# A nanobody against an FHA domain

The target is an FHA domain-containing protein from a bacterium of the Terrabacteria group. The site is a patch of its β-strands and neighboring loops, with both hydrophobic and charged side chains.

Target sequence: MAVRHGAPTGEEVPLLGQRLVVGRFDPETGPVDVDLSASADAAHISRQHGELSREADGRWVVRDLGSTNGVFVKAGADPAFGPRITAPRPLSNGDEVAFGNARFIFKTE

Starting nanobody: DVQLVESGGGLVQPGGSLRLSCAASESISSYGISAWYRQGPGEQRELVAVIRSNGKTYYADSVKGRFTISRDNAKNMVYLLMSNLRPEDTAVYYCNRGPNSPWGQGTQVTVSS

Co-folded model of the target and the binder:
């Protein structure tokens, strides 16, 4: 599951199924699975910004879907986010993922 | 997996009203949406209404002013109140939580005299 950085305890985004598109609702492109259109970060979020998908081996991977502002990962032990990802990036427990400015902590429980 | 079950469809005369229900097996996330789509005979599935996590809504032009989407998060329910129904509203109606959620069987709405 993914937990919004700075969110209240217990506020979680369940990673159900095989694939979740992250972005913002737009009538032309339709709904996304994780919708940030109502958040303060919406101005920095593409309509289809990124994707969390479960690979055949069961691990979760994050991808950039051609976003304007990028997708970024901070490994749990690192002090800062790495550069904009350019290839699918496997996620480990405690990693932080940013879709533009919107940050989530990836947790396995 | 989340299962979504649509109900409340039926045969109704033009000008009538129906309320569709969408029961979900799991609660919606803080960033989730709920949507109603419909598919008429020989047509592609089209988006009808959306309710976002903050309660903001969207309606297709063809139903604006006549349909109302709402939800009850405590009961994991989403509703579509359809008023002033027209024959062109005849379709199978589906609820969904996002493009990668499974589709249910839908509920048939038939508007005819």
């Amino acid at each position: 599951m993914a937990v919004r950085h700075g969110a209240p305890t217990g506020e979680e985004v369940p990673l159900l199924g095989q694939r979740l598109v992250v972005g913002r609702f737009d009538p032309e492109t339709g709904p996304v699975d994780v919708d940030l259109s109502a958040s303060a970060d919406a101005a920095h979020i593409s309509r289809q910004h990124g994707e969390l998908s479960r690979e055949a081996d069961g691990r979760w991977v994050v991808r950039d879907l051609g976003s304007t502002n990028g997708v970024f990962v901070k490994a749990g032990a690192d002090p800062a986010f790495g550069p904009r990802i350019t290839a699918p990036r496997p996620l480990s427990n405690g990693d932080e993922v940013a879709f533009g400015n919107a940050r989530f902590i990836f947790k396995t429980e | 997996d989340v299962q979504l079950v649509e109900s409340g469809g039926g045969l109704v005369q033009p000008g009538g009203s129906l309320r569709l229900s969408c029961a979900a097996s799991e609660s919606i996330s803080s960033y989730g949406i709920s949507a109603w789509y419909r598919q008429g005979p020989g047509e592609q599935r089209e988006l009808v209404a959306v309710i976002r996590s903050n309660g903001k809504t969207y309606y297709a032009d063809s139903v604006k002013g006549r349909f109302t989407i709402s939800r009850d998060n405590a009961k994991n329910m989403v509703y579509l109140l359809m008023s002033n129904l027209r024959p062109e509203d005849t379709a199978v109606y589906y609820c969904n939580r996002g493009p990668n959620s499974p589709w249910g069987q839908g509920t048939q709405v038939t508007v005819s005299s």

Residues are numbered sequentially along each chain, without an antibody numbering scheme. All structures and effects on binding are computed, and none is measured.

At the start, the binder's CDR1 meets target E11 through S30, a largely hydrophobic patch through Y31, and target P31 and D35 through I33. Framework L47 and CDR2 residues V50, R52 and Y58 gather around target F25. In CDR3, P99 lies along target P31, V32 and D33, while N100 hydrogen-bonds to target R19 and D33. Every replacement is made in the binder, and each variant is compared with the reference, the best design up to that point.

## CDR1 and the base of CDR3

What happens with E26->L + G98->I? Predicted affinity falls steeply. E26 has no lasting contact, and G98 only grazes target V32 and D33. The model cannot place the variant reliably. A branched side chain may fit poorly where glycine was, but the two replacements cannot be separated.

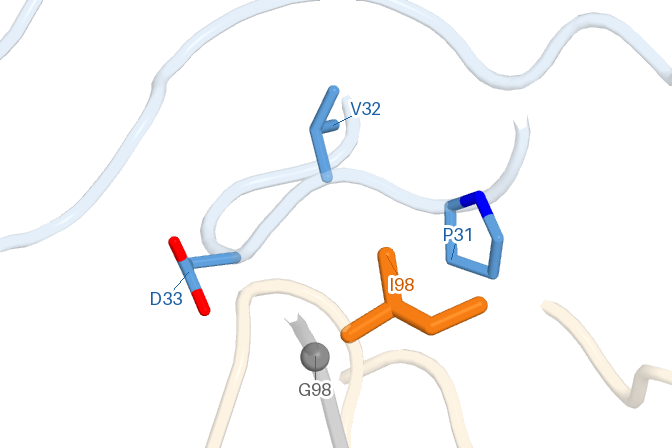
G98->I overlaid on the reference pose near target P31, V32 and D33, with the old side chain gray, the new one orange and target residues blue. The close-ups each come from a single predicted structure, whose polar contacts are dashed; the text goes by what most predictions agree on, which may be fewer bonds.

How does I33->F fare? It is predicted to weaken binding. Isoleucine rests against target P31 and D35, whereas the phenylalanine variant has no dependable pose. Perhaps the longer, rigid ring does not suit this arrangement of the two proteins.

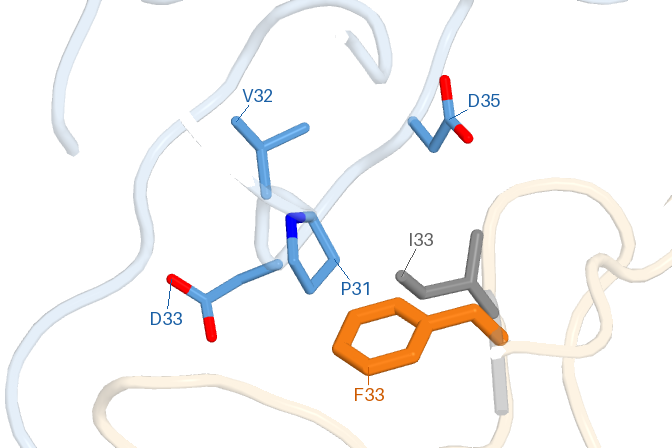
I33->F near target P31, V32, D33 and D35.

And G32->Y + I33->F? This pair is computed to be favorable, and it becomes the reference. G32 had no steady contact, but Y32 hydrogen-bonds to the backbone of target P14 and L16 and lies against L16, L20 and D33. F33 now covers target P31 and V32.

The pose shifts. Binder S30 leaves target E11, and Y31 leaves target R4 and V13. Meanwhile binder V50 reaches target P31, R52 forms a salt bridge with target D35, and P99 meets target V21. Since F33 alone was unfavorable, the tyrosine seems to make the difference, though it is never tested without F33.

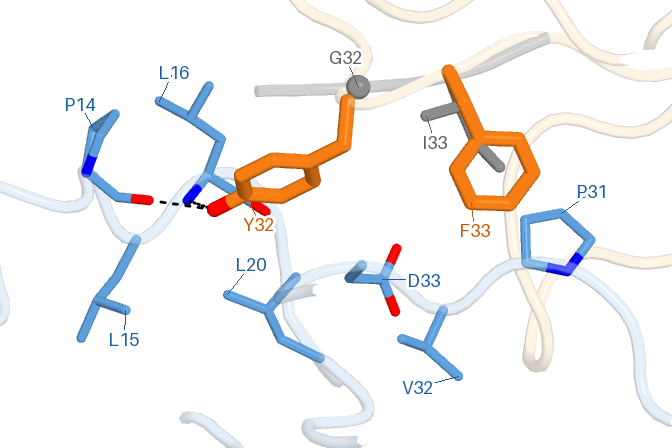
G32->Y + I33->F near target P14, L16, L20, P31 and V32, with the old binder overlaid on the new pose.

What does Y32->F + G98->Y do? By the model, this variant is far less likely to bind, and its pose is uncertain. Phenylalanine lacks the hydroxyl that bonds to the target backbone, while Y98 adds bulk where glycine just brushed target D33. Either could be responsible.

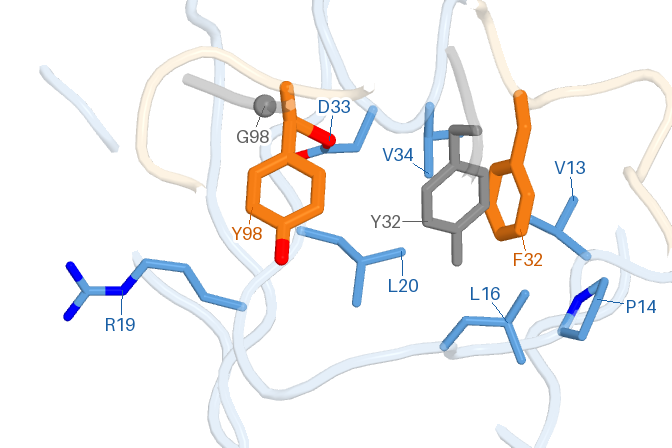
Y32->F + G98->Y near target P14, L16, R19, L20 and D33.

## Around the target's P31 and R19

What follows from V50->K in CDR2? Predicted affinity drops sharply, and no trustworthy pose emerges. Valine makes a compact, nonpolar contact with target P31. Lysine is longer and charged, and it probably pays for shedding water in a spot better suited to hydrocarbon.

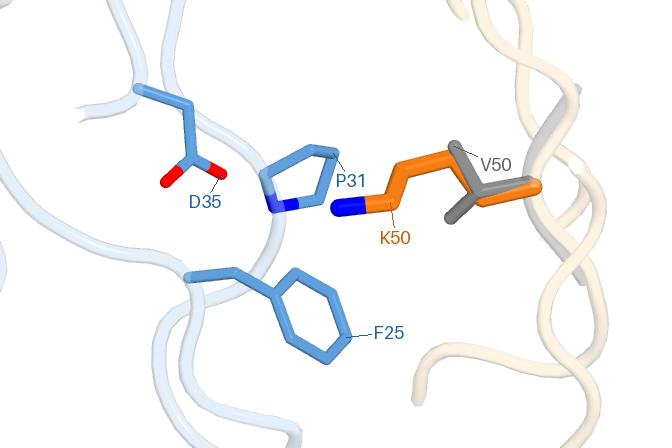
V50->K overlaid on the reference pose near target F25, P31 and D35.

How about N100->D in CDR3? It is computed to be strongly unfavorable. N100 sits against target R19 and hydrogen-bonds to both the R19 backbone and target E51. Aspartate has nearly the same shape, but it cannot donate a hydrogen bond and would bring negative charge close to E51. That may be why the model finds no convincing pose.

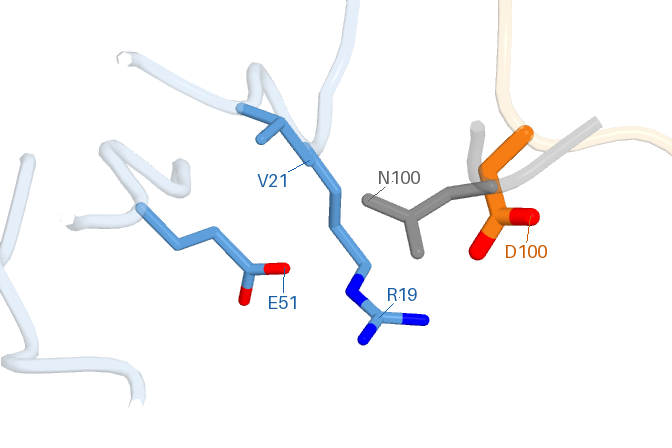
N100->D overlaid on the reference pose near target R19, V21 and E51.

Where does F33->Y + Y58->R lead? The variant is predicted to bind much worse. In the reference, F33 covers target P31 and V32, and Y58 leans on target F25 and P27. Trading the Y58 ring for a flexible, charged chain could spoil that nonpolar contact, but with paired replacements and no reliable pose the cause stays open.

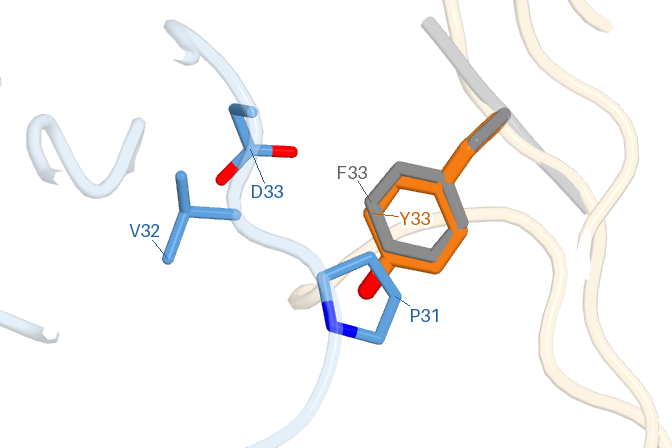
F33->Y overlaid on the reference pose near target P31, V32 and D33.

## Beside the target's P14 and L16

What is the effect of Y32->I? It is predicted to weaken binding greatly, leaving the pose unresolved. Isoleucine is hydrophobic enough for target L16 and L20, but it has neither tyrosine's reach nor a group that could hydrogen-bond to the target backbone.

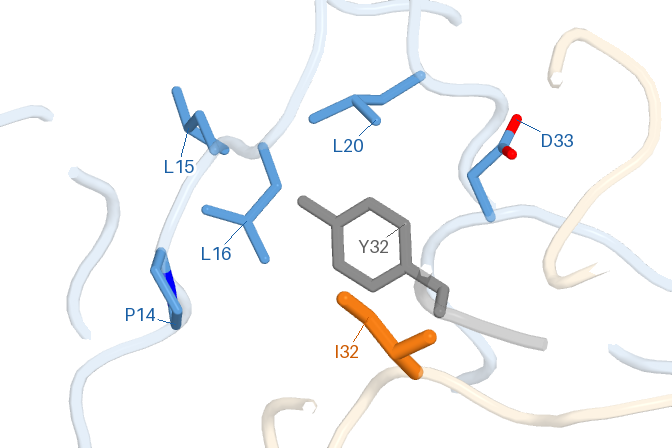
Y32->I near target P14, L15, L16, L20 and D33.

And Y32->F by itself? Predicted affinity again falls a long way, with no dependable pose. Only the hydroxyl has been removed, so its hydrogen bonds to the backbone of target P14 and L16 appear central. This loss could also suffice to explain the earlier pairing with Y98.

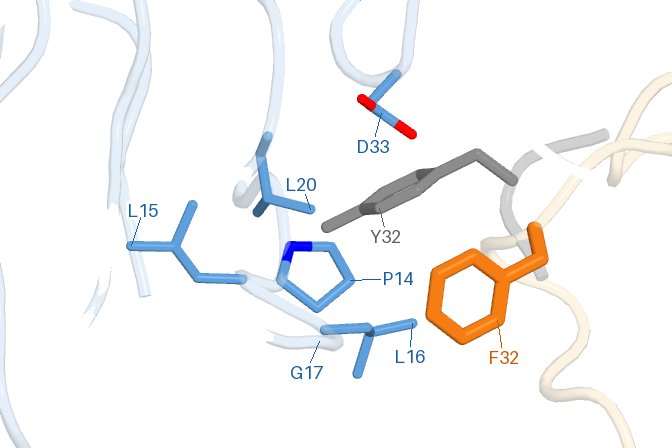
Y32->F overlaid on the reference pose near target P14, L16, L20 and D33.

## CDR2, CDR3 and their neighbors

What comes of R52->W + N100->W? Predicted affinity rises, and both replacements enter the reference. Position 52 gives up its salt bridge with target D35 and lays an indole against target F25. W100 loses the bond to the target R19 backbone but keeps one to E51, while spreading over R19 and V21. Binder P99 also trades target V32 for D33.

Indole offers a broad nonpolar face along with an NH donor, which plausibly suits the setting of position 100. Neither tryptophan is introduced alone, so the gain belongs to the pair.

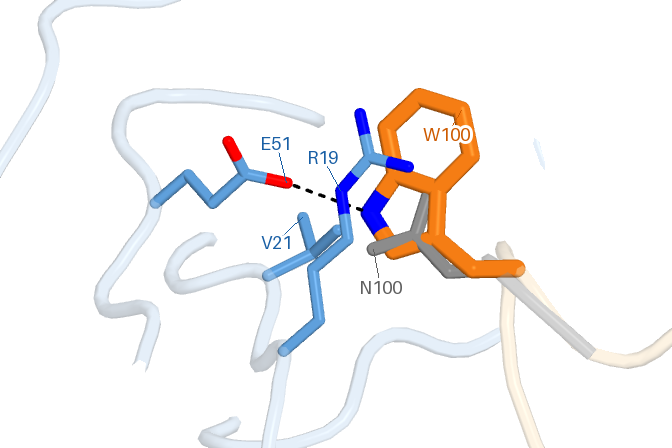
N100->W near target R19, V21 and E51.

On this background, how does Y32->F + G98->A fare? It is computed to be highly unfavorable. F32 touches target V13, L16, L20 and D33, but the backbone hydrogen bonds are gone, and A98 has no steady contact. Binder P99 also loses target D33, and W100 loses its bond to target E51. Nonpolar contact seems a poor substitute for the hydroxyl, although the alanine may contribute too.

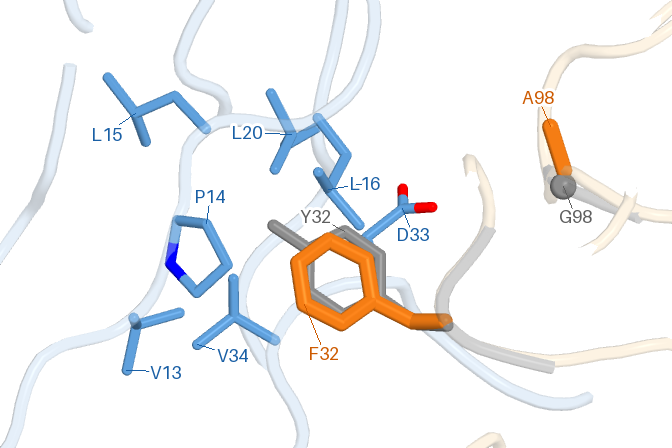
Y32->F + G98->A near target V13, P14, L16, L20 and D33.

What about W100->D? The variant is predicted to bind worse. Aspartate forms a salt bridge with target R19, but it gives up tryptophan's coverage of R19 and V21 and the hydrogen bond to target E51. As with N100->D, a donor appears more useful here than a negative charge.

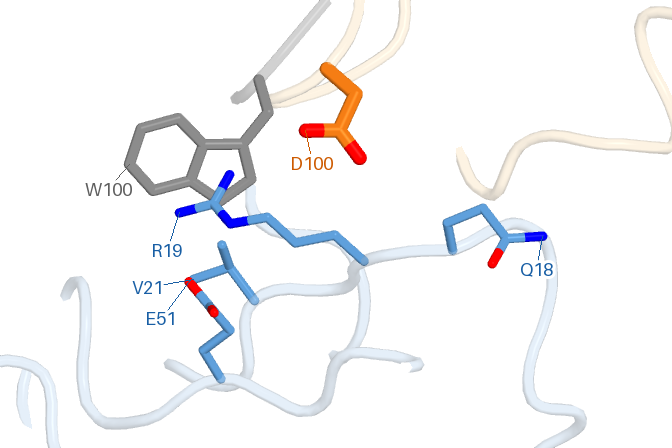
W100->D near target Q18, R19, V21 and E51.

What does P99->Y bring? It is predicted to strengthen binding, and the reference takes it up. Proline touched target V21 and D33. Tyrosine keeps V21, extends to target V32 and Q48, and makes a hydrogen bond from its own backbone to D33. Binder F33 gains contact with target D33 as well. The larger ring probably helps, as may the backbone NH, which proline lacks.

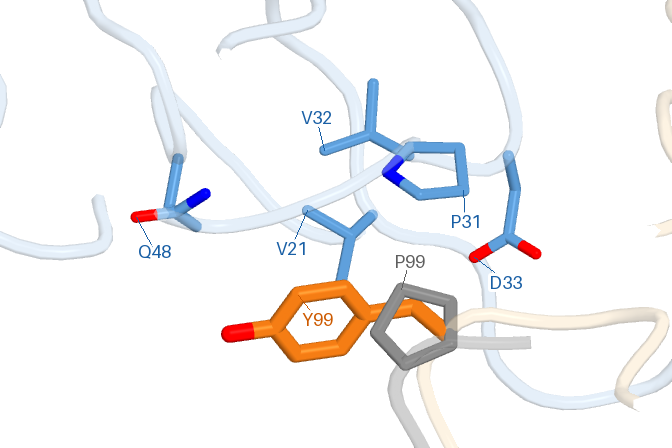
P99->Y near target V21, V32, D33 and Q48.

## CDR1 and position 98

How does S30->N + Y32->D turn out? By the model, it is less likely to bind. Position 30 only skims target L16, before and after. D32 loses tyrosine's backbone hydrogen bonds and its contacts with target L16, L20 and V34, merely brushing the like-charged D33. Binder F33 loses target D33 too. Position 32 is the likelier cause, in line with the other variants there.

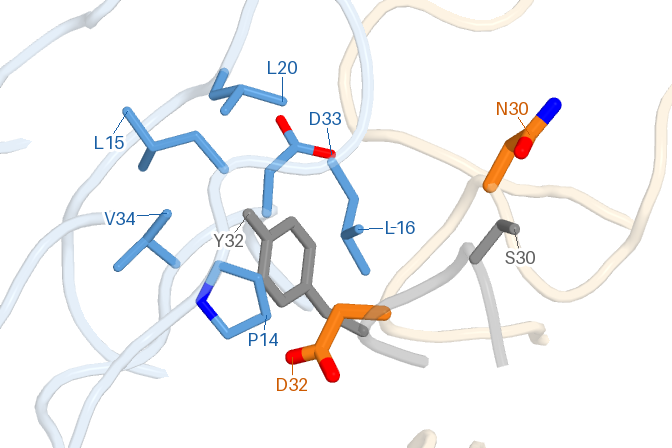
S30->N + Y32->D near target P14, L16, L20, D33 and V34.

What results from S30->Y + F33->Y? Predicted affinity is about the same, so the reference stays. Y30 settles against target P14 and L16, while binder Y32 gains contact with P14 but lies less closely against L16 and V34. These shifts may cancel. Y33 keeps phenylalanine's contacts with target P31, V32 and D33, which hints that Y58->R drove the earlier decline, although the background differs.

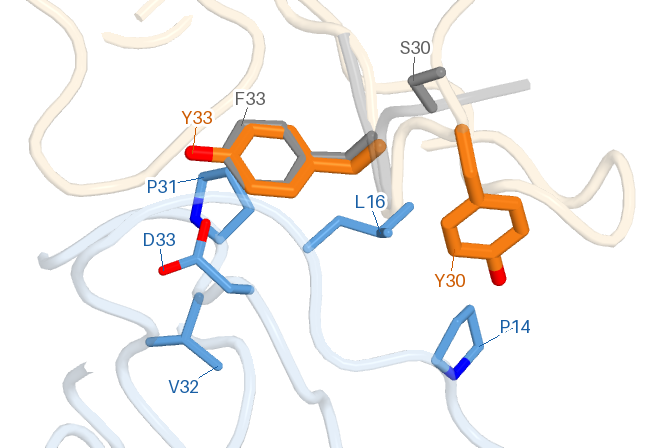
S30->Y + F33->Y near target P14, L16, P31, V32 and D33.

And Y31->T + G98->S? The pair is computed to be neutral and is not carried forward. Old and new residues alike only graze the target, at L16 for position 31 and D33 for position 98. Y31 had many contacts in the starting pose, but its ring seems dispensable in this one.

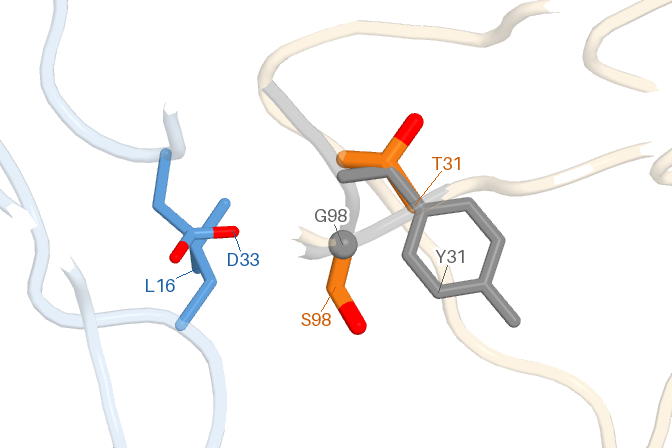
Y31->T + G98->S near target L16 and D33.

What happens with Y31->V + G98->E? The variant is predicted to bind about as well as the reference, which is retained. V31 has no lasting contact, E98 just brushes target D33, and binder S30 moves against target L16. Position 98 can apparently take even a long, charged side chain here, so the earlier declines cannot simply be blamed on losing glycine.

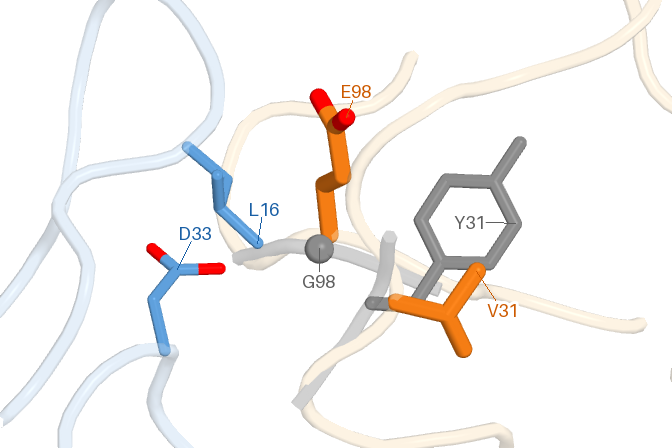
Y31->V + G98->E near target L16 and D33.

## The resulting interface

The best design carries G32->Y + I33->F + R52->W + P99->Y + N100->W. It is predicted to bind far better than the starting nanobody, and the model is confident of its interface.

Final nanobody: DVQLVESGGGLVQPGGSLRLSCAASESISSYYFSAWYRQGPGEQRELVAVIWSNGKTYYADSVKGRFTISRDNAKNMVYLLMSNLRPEDTAVYYCNRGYWSPWGQGTQVTVSS

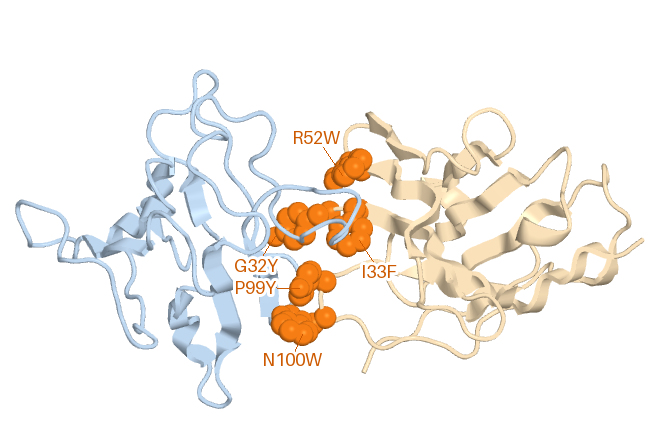
The final complex, with the target pale blue, the binder pale orange and side chains that differ from the start as orange spheres.

The predictions favor an aromatic binding surface with well-placed hydrogen-bond donors. The clearest preference is tyrosine at binder position 32, with its ring against target L16 and L20 and its hydroxyl on the backbone of P14 and L16. Alongside it, phenylalanine or tyrosine at 33 covers target P31, V32 and D33. In CDR3, the model prefers tyrosine at 99, spanning target V21, V32 and Q48, and tryptophan at 100, covering target R19 and V21 while bonding to E51. Binder L47, V50, W52 and Y58 form a largely nonpolar surface for target F25, P27 and P31.

Binder positions 30, 31 and 98 look more permissive in the final pose, though they change only in pairs. The predictions argue against losing the Y32 hydroxyl, against lysine at 50, against aspartate at 100 even when it pairs with target R19, and, less certainly, against arginine at 58.